The target was the hydrogenase nickel incorporation protein HypA/HybF from Bacillales.

Target sequence: MHEVSLIYEVLVHVEQASRQEGMDKVTTIKLTIGNQMMVMPEALQFAFDTLRKEPAAEAELKWEIVEGNDFYIDYIEGEEASD

Starting nanobody, numbered sequentially along the chain: QVQLQESGGGLVQAGGSLRLSCAASGSISSSDFMGWYRQAPGKQREFVAISANGRTKEAGSVKGRFTISRDNAKNTVYLQMNSLEPEDTAVYYCNVFKGETDYWGQGTQVTVSA

Here is the predicted structure of the unmutated complex.
Amino acid sequence: MHEVSLIYEVLVHVEQASRQEGMDKVTTIKLTIGNQMMVMPEALQFAFDTLRKEPAAEAELKWEIVEGNDFYIDYIEGEEASD
Amino acid sequence: QVQLQESGGGLVQAGGSLRLSCAASGSISSSDFMGWYRQAPGKQREFVAISANGRTKEAGSVKGRFTISRDNAKNTVYLQMNSLEPEDTAVYYCNVFKGETDYWGQGTQVTVSA
């Protein structure tokens, strides 16, 4: 499943980035998706909801559709560990 | 390795129903993704339905008419297609995502005549 594979890789990168940035909770993941990537947002959202886990277990997925065939993480937002 | 065998496609008149089946070889867990895509001549591939962890989602264009279901004991996913319209004419592909790998069937033709 194209969308599932993409989300799997996104979550791997988010987990790594959150660890490097000291986030214990990711709250937002924003993607840029090229319209030539043939990504169906409904399937993408389903895959995200199914695969997400700590630290992104409650994160909101957002995206923007652009011209072309790019697919990348724009940014993540999160909360640092207390203390 | 996973091999997929679709069945149940064919010719049907508008308003009719079909049930597609896709049997997967090998071990498939309830957490693995199973689903359906379709492609009509001259159109882009279209998501139809997906299932994992006891949850399902059908595409908005077929919601209320198509229902995905699955029998984990038989490693089989189904697509019940009701109230078929000529616009549903396409090759329907079964898909499984297991581990980090996508698996696709060869496709089964569904043709809906007016």

Every structure and every effect on binding described here came from computation, not from experiment.

As far as binding the target went, N53G+F97L was predicted to be detrimental. The binder's Asn53 in CDR2 had only grazed the target's Thr50, and glycine made no lasting contact. In CDR3, Phe97 had rested on the target's Val4 and Ser5, whereas leucine lay against Met1 and Val4. The binder's Glu100 also lost its hold on the target's Tyr8. The cost could not be assigned to either replacement alone.

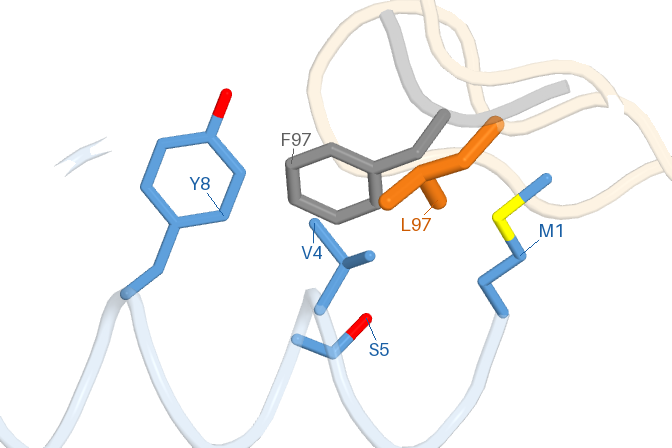
F97L beside the target's Met1, Val4, Ser5 and Tyr8, with the old side chain gray, the new one orange and target residues blue. The close-ups each come from a single predicted structure, whose polar contacts are dashed; the discussion ignores those that don't recur across predictions.

Mutant S51P+A59P was predicted to be strongly affinity-lowering. The binder's Ser51 and Ala59 in CDR2 had only brushed the target's Phe46 and Glu42, respectively, and the mutant could not be placed reliably on the target. Proline restricts the backbone and removes an amide hydrogen, so one or both replacements may have distorted this segment.

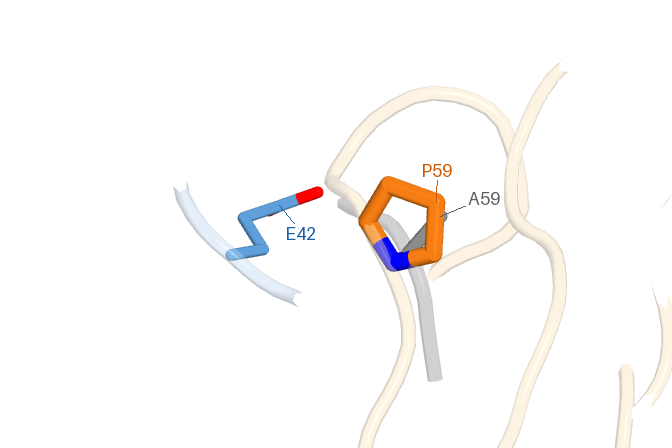
A59P laid onto the earlier design's pose, near the target's Glu42.

Once I50V was made, the modelled interaction was about as strong as in the baseline, still the starting design. The binder's Ile50 in CDR2 had touched the target's Met1 and Phe46, and the shorter valine reached only Phe46. The contact with Met1 apparently contributed little.

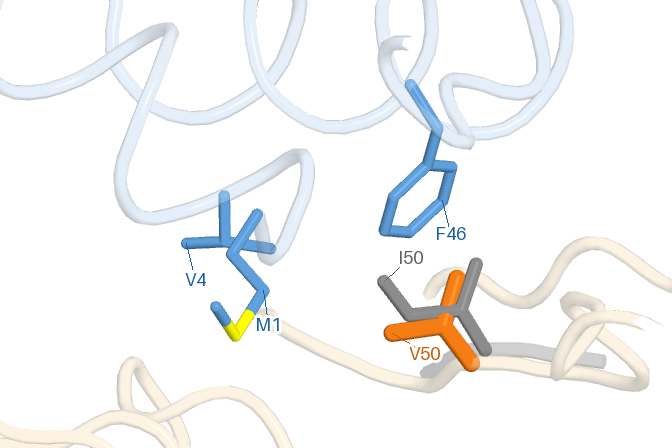
I50V with the target's Met1, Val4 and Phe46.

According to the prediction, the K57R mutant bound much as the baseline did. Lysine and arginine at this CDR2 position both lay against the target's Phe46. Each has an aliphatic stem and a positive tip, which probably made them interchangeable beside the ring.

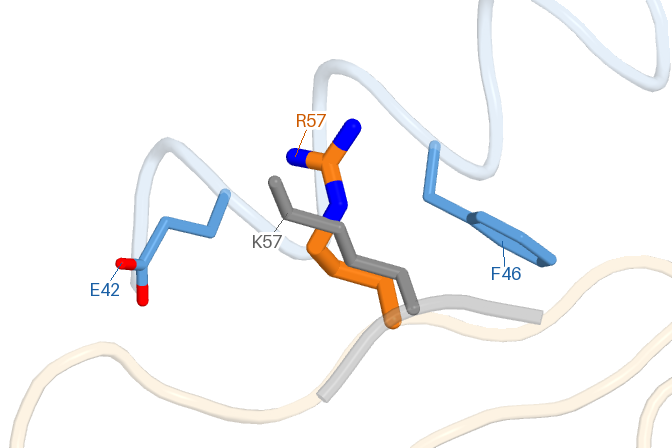
K57R with the target's Glu42 and Phe46.

The computed grip of N53D+F97M neither tightened nor loosened appreciably. Asp53, like asparagine, stayed at the fringe of the target's Thr50, while the flexible Met97 kept phenylalanine's contacts with Val4 and Ser5 and added Met1. The binder's Gly99 gained a backbone hydrogen bond to the target's Tyr8, but Glu100 lost its bond to Tyr8 and Asp102 its bond to Ser5. Gains and losses may have cancelled.

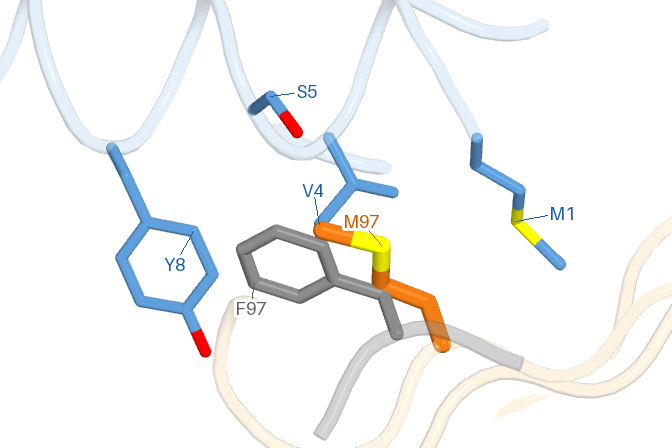
F97M with the target's Met1, Val4, Ser5 and Tyr8.

For predicted binding, N95Y+E100L was roughly neutral. The binder's Asn95 in CDR3 had touched the target's Met1 and hydrogen-bonded to its backbone, and tyrosine leaned on Val4 instead. Leu100 stayed against the target's Tyr8 without glutamate's hydrogen bond. Either those polar contacts mattered little or nonpolar contact made up for them.

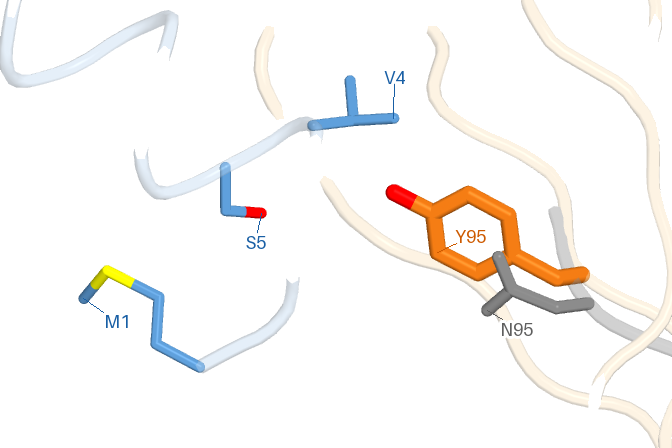
N95Y with the target's Met1, Val4 and Ser5.

Mutant D102F came out as affinity-lowering in the model. The binder's Asp102 in CDR3 had hydrogen-bonded to the target's Ser5 and to the backbone of Met1. Phenylalanine still touched both residues but could form neither bond, suggesting that a bulky nonpolar ring was a poor partner for the polar groups at the target's N-terminus.

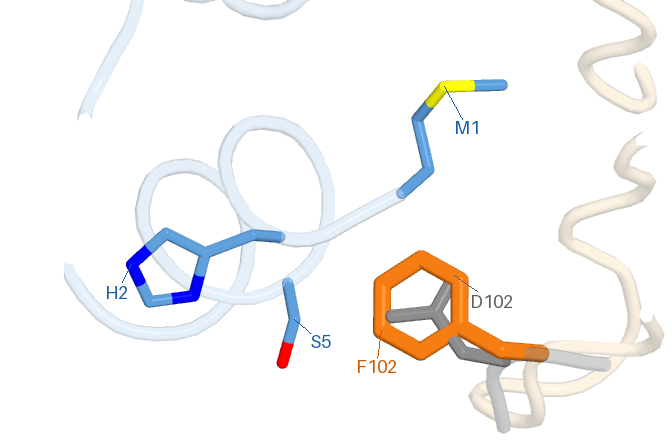
D102F with the target's Met1, His2 and Ser5.

With E100G in place, the predicted interaction was strengthened. The binder's Glu100 had lain against the target's Tyr8 and hydrogen-bonded to it, while glycine hardly reached it. These contacts did not explain the gain, though glycine may have let CDR3 adopt a more comfortable backbone shape. E100G was carried forward as the new baseline.

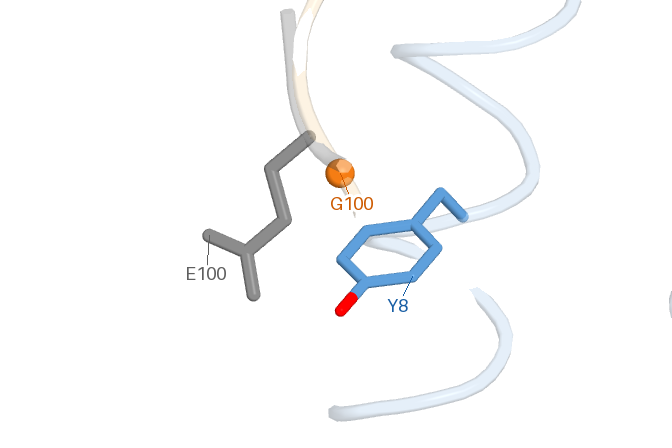
E100G with the target's Tyr8.

The S51T+A59V mutant was expected to bind about as well as the baseline. The binder's Thr51 remained at the edge of the target's Phe46, and Val59 skimmed Met40 as well as Glu42. These peripheral positions accepted slightly larger side chains, which fitted the idea that the prolines had caused a backbone problem.

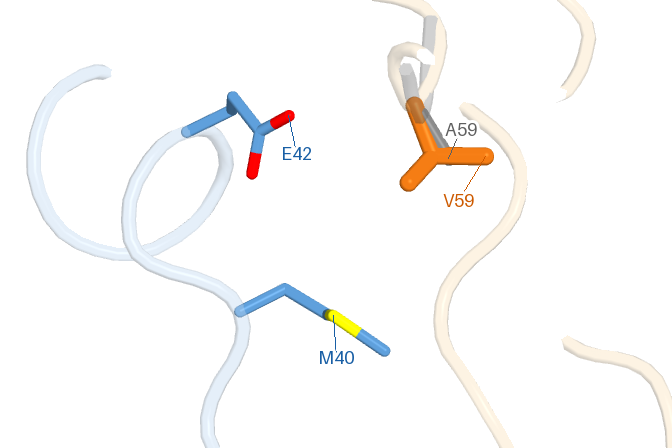
A59V with the target's Met40 and Glu42.

The modelled grip of D102S was essentially unchanged. Serine kept aspartate's hydrogen bond to the backbone of the target's Met1, but gave up the bond to Ser5 and the close packing. Together with D102F, this suggested that binder position 102 needed a small hydrogen-bonding group more than a negative charge.

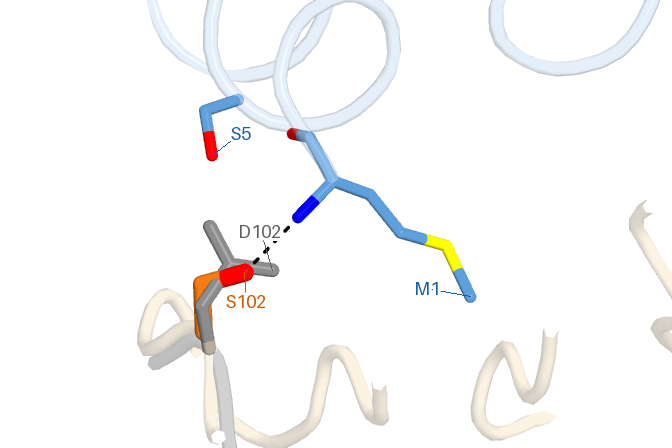
D102S with the target's Met1 and Ser5.

F33Y+N53V was highly detrimental to predicted binding. The binder's Phe33 in CDR1 had nestled among the target's Val4, Phe46, Ala47, Thr50 and Leu51, a largely nonpolar patch of helical residues. Tyrosine lost Ala47 and hydrogen-bonded to Thr50. Val53 pressed on that same threonine, and the binder's Arg55 lost its hydrogen bond to it. A hydroxyl in a greasy site and crowding around Thr50 were both plausible causes, and this mutant did not separate them.

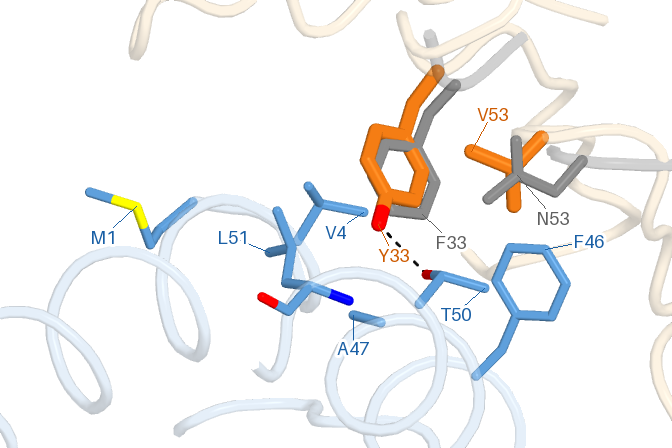
F33Y+N53V with the target's Met1, Val4, Phe46, Ala47, Thr50 and Leu51.

Mutant F33R was computed to be severely affinity-lowering. No trustworthy bound arrangement emerged, so the arginine's contacts were unknown. The likely explanation was that a long, charged side chain could not be buried where phenylalanine had sat among the target's Val4, Phe46, Ala47 and Leu51.

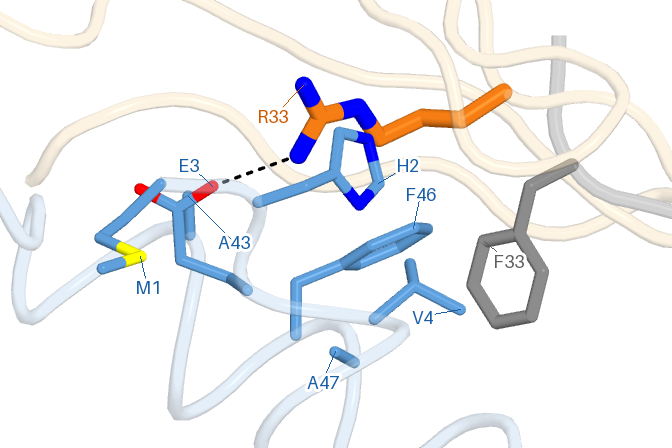
F33R with the target's Met1, His2, Glu3, Val4, Ala43, Phe46 and Ala47.

Once G100F was made, the modelled interaction was undermined. Phenylalanine restored contact with the target's Tyr8, and the binder's Arg55 gained a salt bridge to the target's Asp49. However, hydrogen bonds were lost from the binder's framework Tyr37 to the backbone of His2 and from its Asp102 to Ser5. As with glutamate, filling the space beside Tyr8 scored below leaving it open, perhaps because CDR3 benefited from glycine's flexibility.

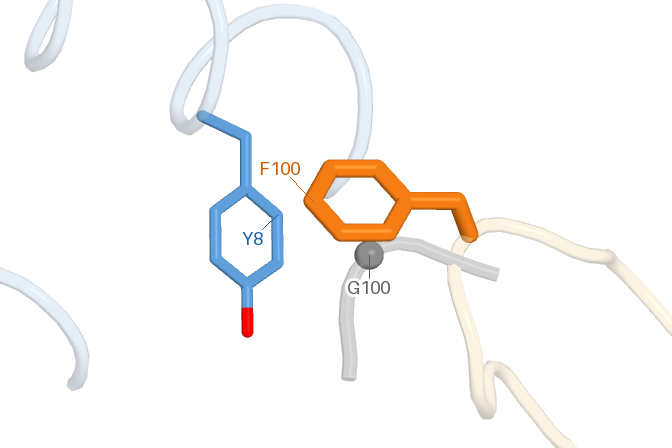
G100F with the target's Tyr8.

According to the prediction, the F97M mutant bound worse than the baseline. Here the binder's Phe97 had covered the target's Val4, Ser5 and Tyr8, and methionine traded Tyr8 for Met1. The binder's Tyr37, Asn95 and Asp102 lost hydrogen bonds to the His2 backbone, the Met1 backbone and Ser5, respectively. The same replacement had been tolerated alongside N53D while Glu100 was present, so the ring may have mattered more once it had taken over the contact with Tyr8.

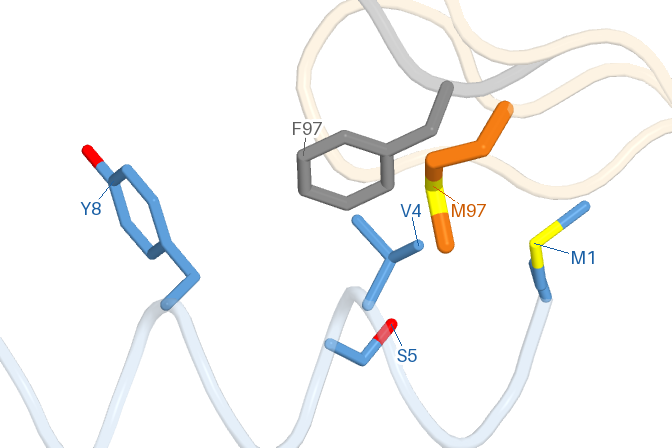
F97M with the target's Met1, Val4, Ser5 and Tyr8.

The predicted grip of I50L tightened. Leucine kept isoleucine's contacts with the target's Met1 and Phe46 and also reached Val4, while the binder's framework Phe47 gained contact with Glu42. The binder's Tyr37 and Asn95 lost their hydrogen bonds to the target's backbone. Since valine had made little difference, leucine's branching farther from the backbone probably helped it fill the nonpolar space between Val4 and Phe46. I50L joined E100G in the baseline.

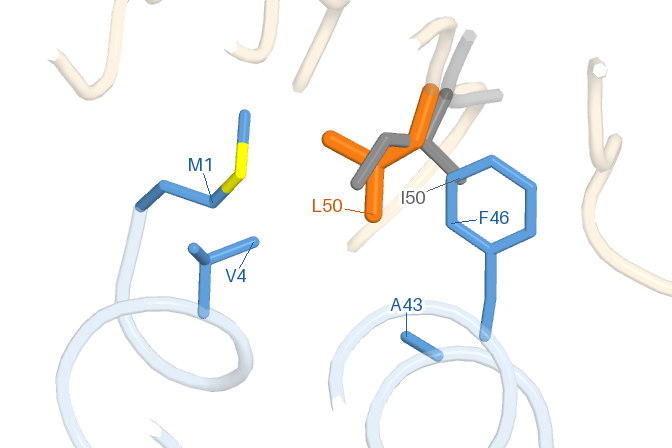
I50L with the target's Met1, Val4, Ala43 and Phe46.

As far as computed binding went, F33L+K57I was beneficial. The binder's Leu33 kept phenylalanine's contacts with the target's Val4, Phe46, Ala47, Thr50 and Leu51, dropping only Met1. Ile57 touched Glu42 and Phe46, as lysine had in the baseline. The binder's Ala52 now reached Thr50, and its Phe97 reached Leu51. A smaller residue at 33 may have let the surfaces close up, and isoleucine may have suited the Phe46 ring, but neither replacement was tried alone. Both were kept.

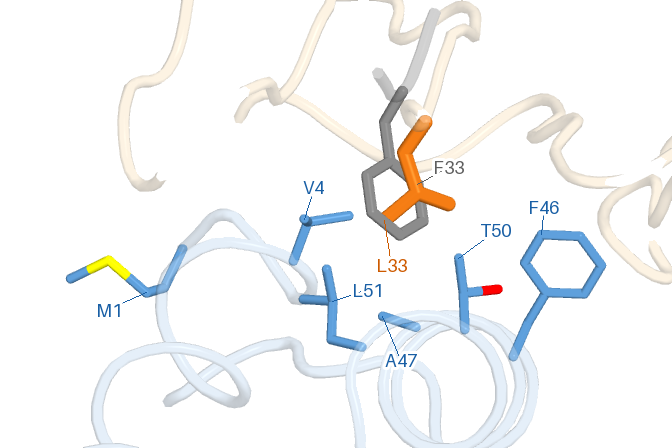
F33L with the target's Met1, Val4, Phe46, Ala47, Thr50 and Leu51.

The best design overall carried F33L+I50L+K57I+E100G. It was predicted to bind far better than the starting nanobody, with a confidently modelled interface.

Final sequence: QVQLQESGGGLVQAGGSLRLSCAASGSISSSDLMGWYRQAPGKQREFVALSANGRTIEAGSVKGRFTISRDNAKNTVYLQMNSLEPEDTAVYYCNVFKGGTDYWGQGTQVTVSA

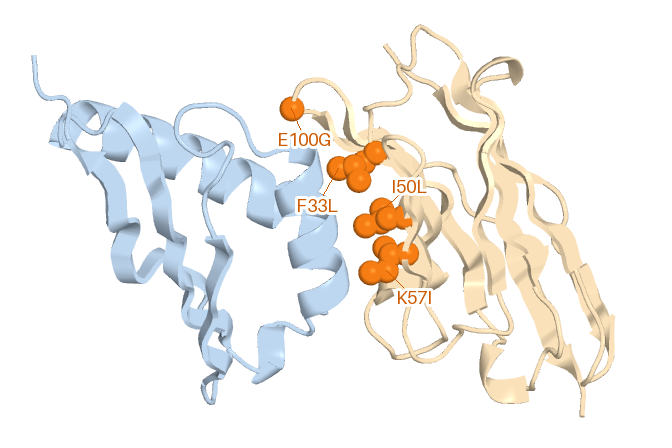
The final complex, with the target pale blue, the binder pale orange and the side chains that differ from the start as orange spheres.

The predictions favored nonpolar coverage of the target's Val4, Phe46, Ala47, Thr50 and Leu51. Leucines at binder positions 33 and 50 supplied much of it, with Ala52 and Ile57 beside Phe46 and an aromatic Phe97 spanning Val4, Tyr8 and Leu51. The framework's Phe47 covered the target's Met40 and Ala43.

Polar contacts bordered this core. In the final model, the binder's Tyr37, Asn95 and Asp102 hydrogen-bonded to the target's His2, which had displaced Met1 as their main partner, and Tyr37 also bonded to Glu3. The binder's Arg55 bonded to Thr50, and its Gly60 backbone to Glu42. The predictions preferred a small polar side chain at 102 and glycine at 100. They disfavored arginine at 33, phenylalanine at 100 or 102, and methionine at 97 once Gly100 was present. Tyrosine at 33 with valine at 53, and prolines at 51 and 59, were combinations to avoid, although neither pair was tested apart.